# A nanobody against a LuxR-type helix-turn-helix protein

The target is an HTH LuxR-type domain-containing protein from a Bacteroidota bacterium, and the sequence used may be only part of it. The site combines helical surfaces with a short strand near the C-terminus. All structures and binding outcomes here are predictions from modelled interfaces, not measurements.

Target: MEAKKVIIATESYIANQGFHLIFNKLRYCQVIDKAINFDGLVEILNQQETDIILISSSLFNVPGNLNKLIHQLGNTHPQLIAYLPNPDEVLENSNLFTEIIRHEDSKEKIIDTLNKIVKSLKGNHDENESSEISEREKDILKQVALGHTNNEIAERLFISAHTVITHRKKITKKLGIKSVSGLTVYAIINGLVEMEDIGEKV

Starting nanobody: EVQLVESGGGLVQAGGSLRLFCAASGFTLGDYPVAWLRQAPGKRREWVALILTSGTTFYADSVKDRFTISRDNAKNTVSLQMNSLKPEDTAIYFCARISKNGRALWGQGTQVTVSS

A model of the two together, with the target as the first chain:
Amino acid sequence: MEAKKVIIATESYIANQGFHLIFNKLRYCQVIDKAINFDGLVEILNQQETDIILISSSLFNVPGNLNKLIHQLGNTHPQLIAYLPNPDEVLENSNLFTEIIRHEDSKEKIIDTLNKIVKSLKGNHDENESSEISEREKDILKQVALGHTNNEIAERLFISAHTVITHRKKITKKLGIKSVSGLTVYAIINGLVEMEDIGEKV
Amino acid sequence: EVQLVESGGGLVQAGGSLRLFCAASGFTLGDYPVAWLRQAPGKRREWVALILTSGTTFYADSVKDRFTISRDNAKNTVSLQMNSLKPEDTAIYFCARISKNGRALWGQGTQVTVSS
């Protein structure tokens, strides 16, 4: 599946770099540009289409800017993520934004929010309706067979630990295998791991 | 001390048979899935046969119908009966348990050499 194009627009250079780094860890998306002000965002949108726009309230709360953004998008319908950098900020016009990221949000919540948007653009095709192990579930299973904890799997796959647990429950239900050793055997016989990669020292 | 010891290896002519044994000390082998692995010269260690705690068995395609893995819980052993041996079966054979954390523990191995 083709990577989803992301534009990041906040007034903060550091926040732009932080979000760029976070998006780059997500496998299904690519940051194509960043803007530090609204005029810069408009200029980028004149030249390129995008799938996702993360925009801070400091840019869209300026009177007229939100209407100008909607006009600039024309026929395109990118997913809009509102970034609210101030504590306890209230979002008006929430119906225009697919998701909200707040100043006080935890690492886990931010990661879940971003994965949800990226997955919704991809996952409309193939997830959760099959009795077969999905590609994401195979990624989890491989990490389990390599001996990683839920937290280690979360870091390696850039998902929350809660999401790891949810996927492991689905794998258990689909395969009827509850033990880690049983899941490792499944991974071995299905070629998801090599024996050399799972050995303990002797 | 937890330990696995492989035995029964040796030199055999092509078409012959050999039985390998895996003995466990320090733990109950019947509580774990057990695999036979092999490592040919210059190659990676690969699984060839596997037996679950339930007794269900699996075989790599290369040895299917020629090798039989079995378990003797009274003796705390697992064995590998190897029939119709080919020169390609020449390798060091290891017995491995799949630990509860999903890692594999194996011993020092036993050499099997099949001459043409």

Numbering is sequential along each chain, rather than by an antibody scheme. Substitutions are always in the nanobody, and each candidate is compared with the working design, the best so far.

## CDR3 and the target's C-terminal segment

R103K is predicted to weaken binding greatly. The nanobody's Arg103 hydrogen-bonds to the backbone of target Leu146, Asp197, Ile198 and Gly199, whereas the lysine candidate cannot be placed reliably. Lysine keeps the charge but probably cannot reproduce the guanidinium group's spread of hydrogen bonds.

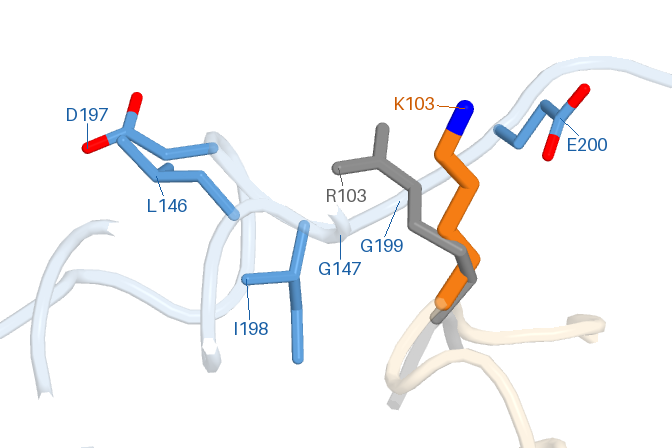
R103K beside target Leu146, Gly147 and Asp197 to Glu200, with the old side chain gray, the new one orange and target residues blue. The close-ups each come from a single predicted structure, whose polar contacts are dashed; the description keeps to bonds found in a majority of the models.

I98Y also scores far below the working design. Ile98 rests against target Ser181 and Thr184, and with tyrosine the binding mode is uncertain. The ring may be too bulky here.

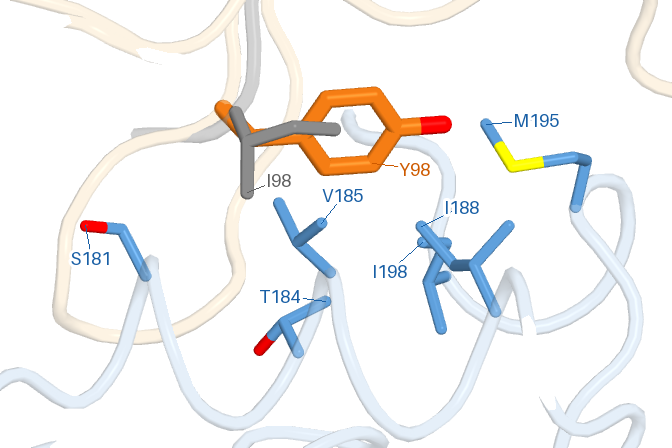
I98Y laid onto the earlier pose, near target Ser181, Thr184 and Val185.

With N101V, predicted affinity falls sharply and no dependable pose emerges. Asn101 only grazes target Gly147, Val180 and Glu200, so its contacts do not explain the drop.

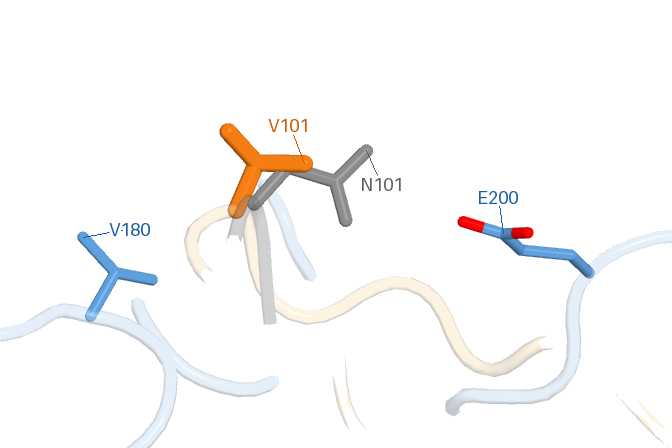
N101V laid onto the earlier pose, near target Val180 and Glu200.

F58W+G102R+R103Q is predicted to bind much worse, with an uncertain pose. It alters Phe58, which lies against target Ile189, and Gly102, whose backbone bonds to target Thr184, while also removing Arg103. Their effects cannot be separated.

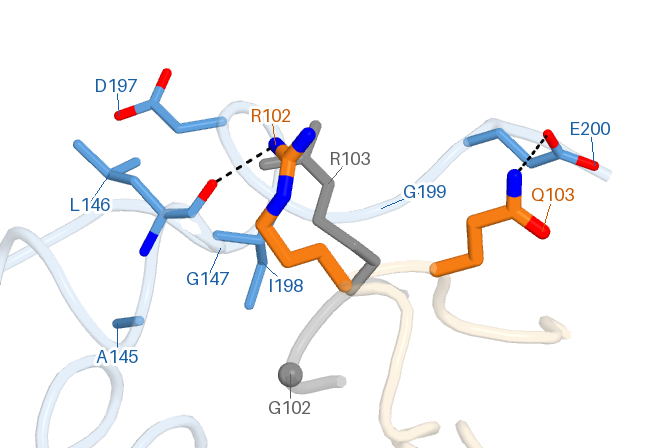
G102R and R103Q near target Ala145 to Gly147 and Asp197 to Glu200.

A104Q makes the modelled interaction much weaker and its geometry unclear. Ala104 contacts target Ile198 and pairs its backbone with Ile198 and Glu200. A polar amide may be a poor neighbour for that isoleucine.

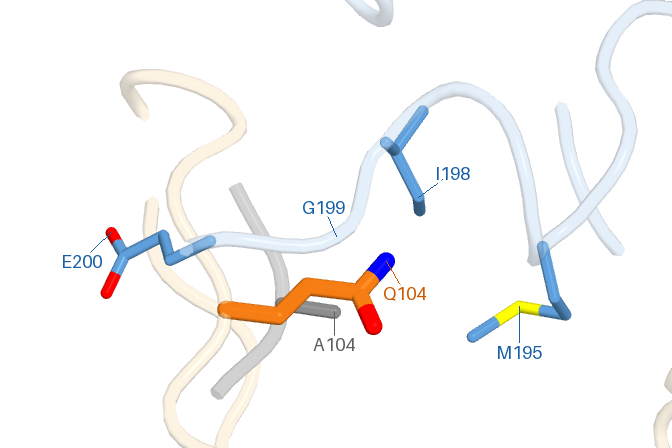
A104Q laid onto the earlier pose, near target Met195 and Ile198 to Glu200.

## CDR2 and the helix around target Val185

L50D scores below the working design. Leu50 covers target Val185, and the aspartate candidate has no trustworthy pose. Burying a charge against valine is probably costly.

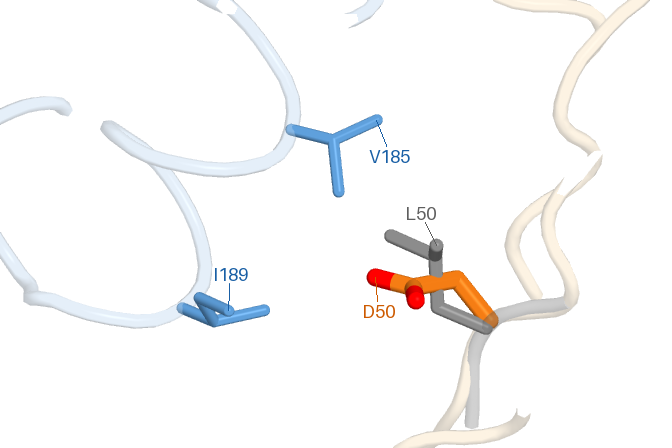
L50D laid onto the earlier pose, near target Val185 and Ile189.

For L50K+R103A+L105S, predicted affinity falls steeply and placement is again uncertain. It puts a charge at position 50, removes the Arg103 side chain and replaces Leu105, which only brushes target Glu200. No single cause can be assigned.

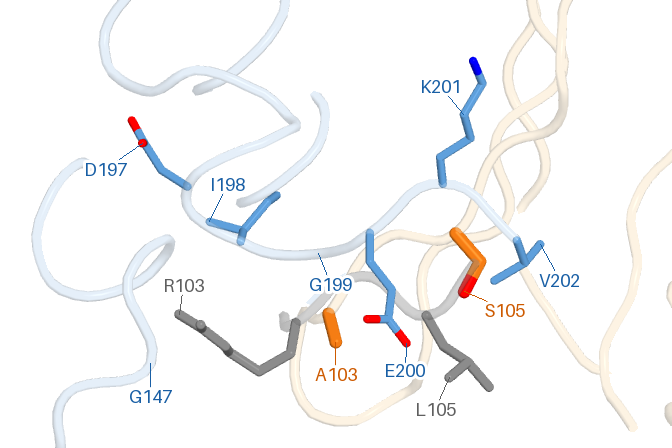
R103A and L105S near target Gly147 and Asp197 to Val202.

L52I is predicted to strengthen binding and becomes the working design. Both side chains touch target Val185, so the gain may reflect a closer fit of the branched isoleucine.

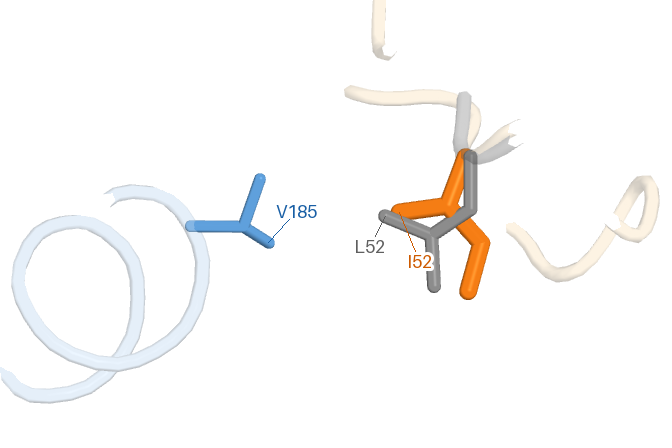
L52I beside target Val185.

Adding L50I raises predicted affinity again, and it is kept. The contact with target Val185 persists, suggesting that shape matters even between hydrophobic side chains of equal size.

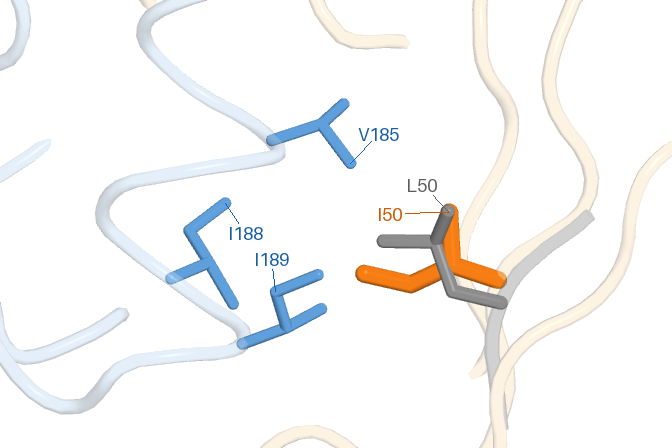
L50I near target Val185, Ile188 and Ile189.

## The CDR loops across both surfaces

P33Y+S99R+A104L is predicted to bind better, and all three substitutions are carried forward. Tyr33 meets target Ser181 and Val185, as proline did. Position 99 trades a hydrogen bond to target Glu200 for one from its backbone to Ser181. Leu104 keeps the backbone pairing and also reaches target Ile188, plausibly filling more hydrophobic space.

Elsewhere, the nanobody's Arg44 leaves target Glu196 and Asp197 for a salt bridge with Glu194, Arg45 replaces Trp47 against target Met195, and Phe58 gains target Val185. The credit belongs to the combination.

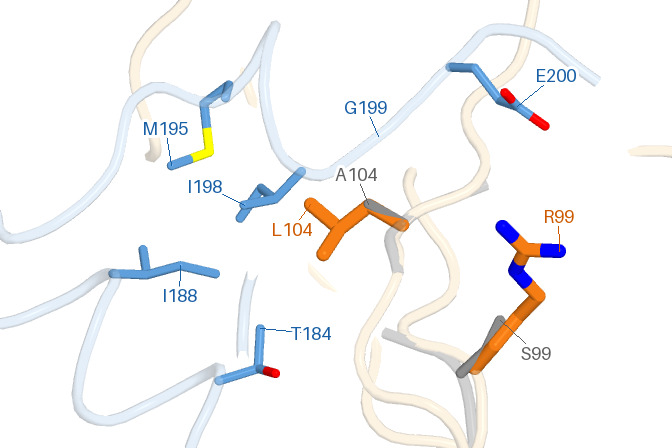
S99R and A104L with target Thr184, Ile188, Met195 and Ile198 to Glu200.

R103W scores far below this working design. Arginine bonds to the backbone of target Leu146 and Asp197 and lies along Leu146, Gly147 and Ile198. Tryptophan instead rests on Gly199 and Glu200, and the nanobody's Gly102 loses its bond to target Thr184. Ring contact apparently cannot replace arginine's hydrogen bonds.

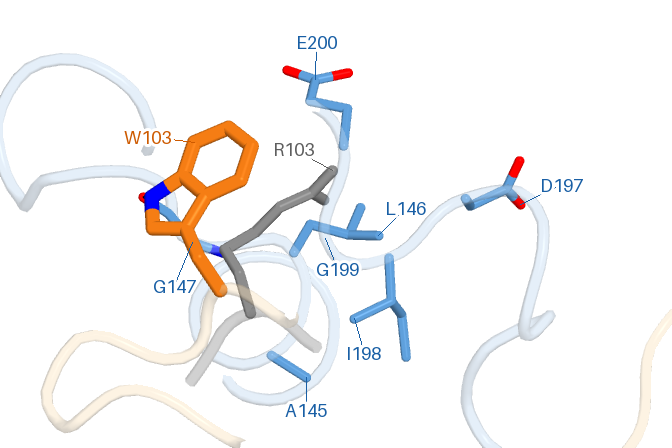
R103W near target Ala145 to Gly147 and Asp197 to Glu200.

L104S weakens predicted binding greatly and leaves the pose unresolved. Serine is too short and polar to cover target Ile188 and Ile198 as leucine does. Since alanine is tolerated and glutamine is not, polarity seems a likelier problem than size.

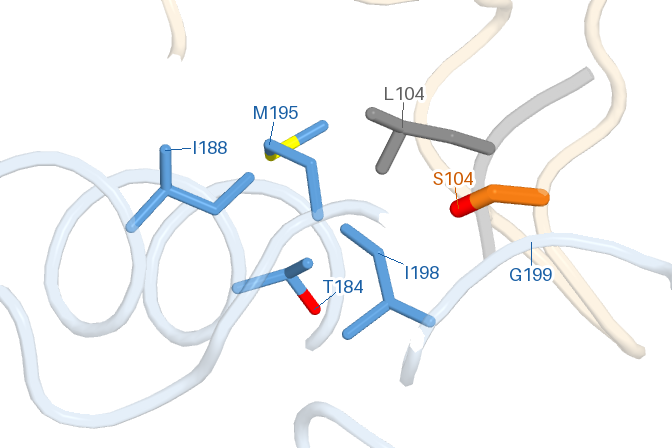
L104S near target Thr184, Ile188, Met195 and Ile198.

The reversion I50L is predicted to bind worse. Leucine still touches target Val185, so the contacts do not distinguish the two, but the preference for isoleucine holds in this background too.

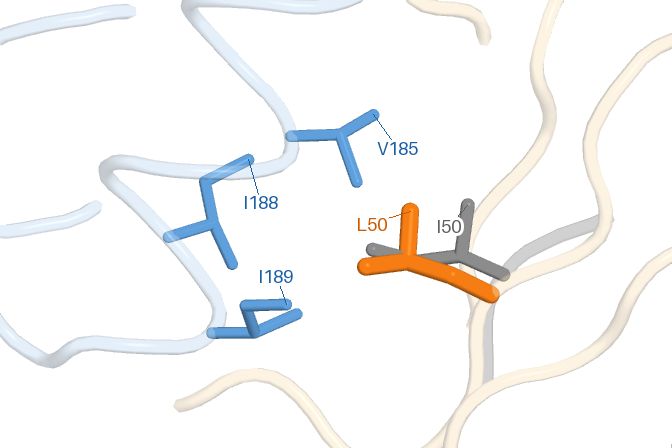
I50L near target Val185, Ile188 and Ile189.

With Y33R+F58L+R103L, the modelled interaction gets much weaker and the pose is unreliable. Two aromatic rings that contact target Val185 are removed, along with the Arg103 side chain. Losing that arginine could suffice, so little follows about the other two substitutions.

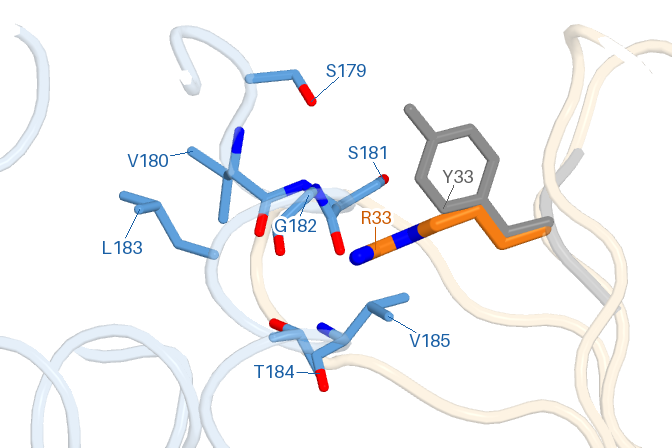
Y33R laid onto the earlier pose, near target Ser179 to Val185.

## CDR3 near target Val180 and Ser181

R99K leaves predicted affinity about the same and is not adopted. Either residue bonds to target Ser181 through its own backbone, which needs no particular side chain.

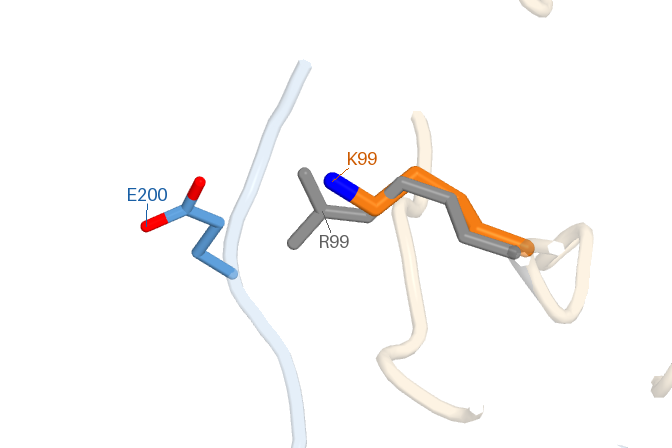
R99K near target Glu200.

N101V, made in the current background, scores above the working design and is kept. Like asparagine, valine only skims target Val144, Gly147 and Val180. Around it, Ile50 gains target Ile189 and Arg103 gains a backbone-to-backbone bond with target Ala145. Leu104 exchanges target Ile188 for Gly199, and Gly102 loses its bond to target Thr184. The benefit may come from reseating the loop, and the contrast with the earlier N101V candidate suggests that it depends on the other substitutions.

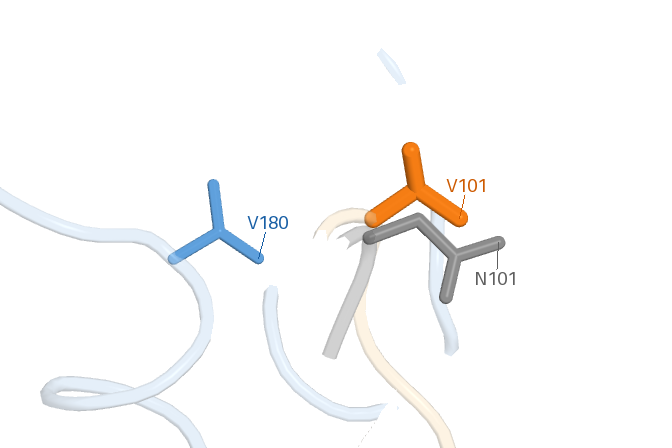
N101V near target Val180.

R99K, repeated with Val101 present, is predicted to weaken binding greatly. The backbone bond to target Ser181 survives, but the Ile50 contact with Ile189 and the Arg103 bond to Ala145 disappear. Arg44 takes over from Arg45 in the salt bridge to target Glu196. A new Arg103 salt bridge to target Glu200 and a Trp47 contact with Met195 do not compensate. Arg99 may help hold this loop arrangement indirectly.

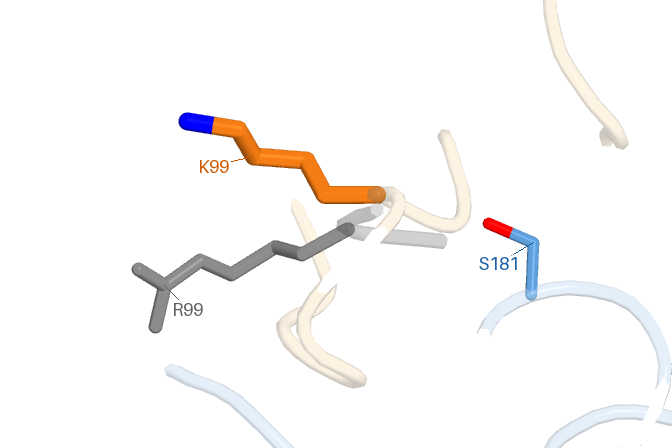
R99K near target Ser181.

## The complete interface

The best design carries P33Y+L50I+L52I+S99R+N101V+A104L. It is predicted to bind far better than the starting nanobody, and its interface is modelled with confidence.

Final nanobody: EVQLVESGGGLVQAGGSLRLFCAASGFTLGDYYVAWLRQAPGKRREWVAIIITSGTTFYADSVKDRFTISRDNAKNTVSLQMNSLKPEDTAIYFCARIRKVGRLLWGQGTQVTVSS

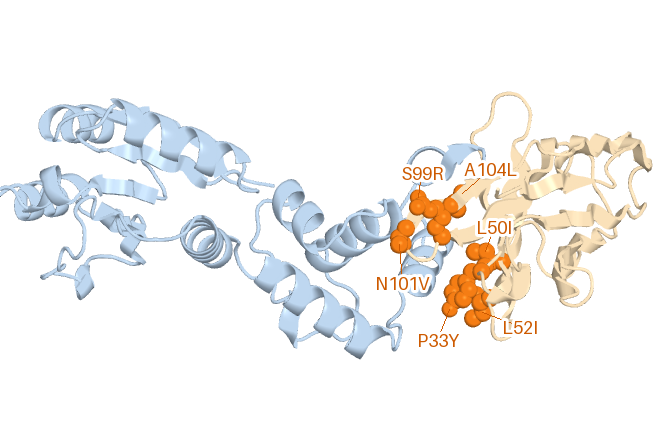
The final complex, with the target pale blue, the nanobody pale orange and side chains that differ from the start as orange spheres.

On the target's Val185, Ile188 and Ile189 patch, the predictions favor hydrophobic cover, supplied by the nanobody's Tyr33, Trp47, Ile50 and Phe58. Isoleucine is preferred to leucine at 50 and 52, and Ile98 suits target Ser181 and Thr184 better than tyrosine does.

At the target's C-terminal segment, they favor Arg103 bonding to the backbone of Leu146 and Asp197, and a nonpolar residue at 104 against Ile198. The backbones of the nanobody's Leu104 and Trp106 pair with the stretch from target Ile198 to Val202. Framework Arg44 and Arg45 meet target Glu194 and Glu196, though no candidate tests them directly.

The predictions argue against replacing Arg103, even with lysine, and against charge at 50, a bulky ring at 98 or polar side chains at 104. Val101 is favored only in the later background, where Arg99 should stay with it.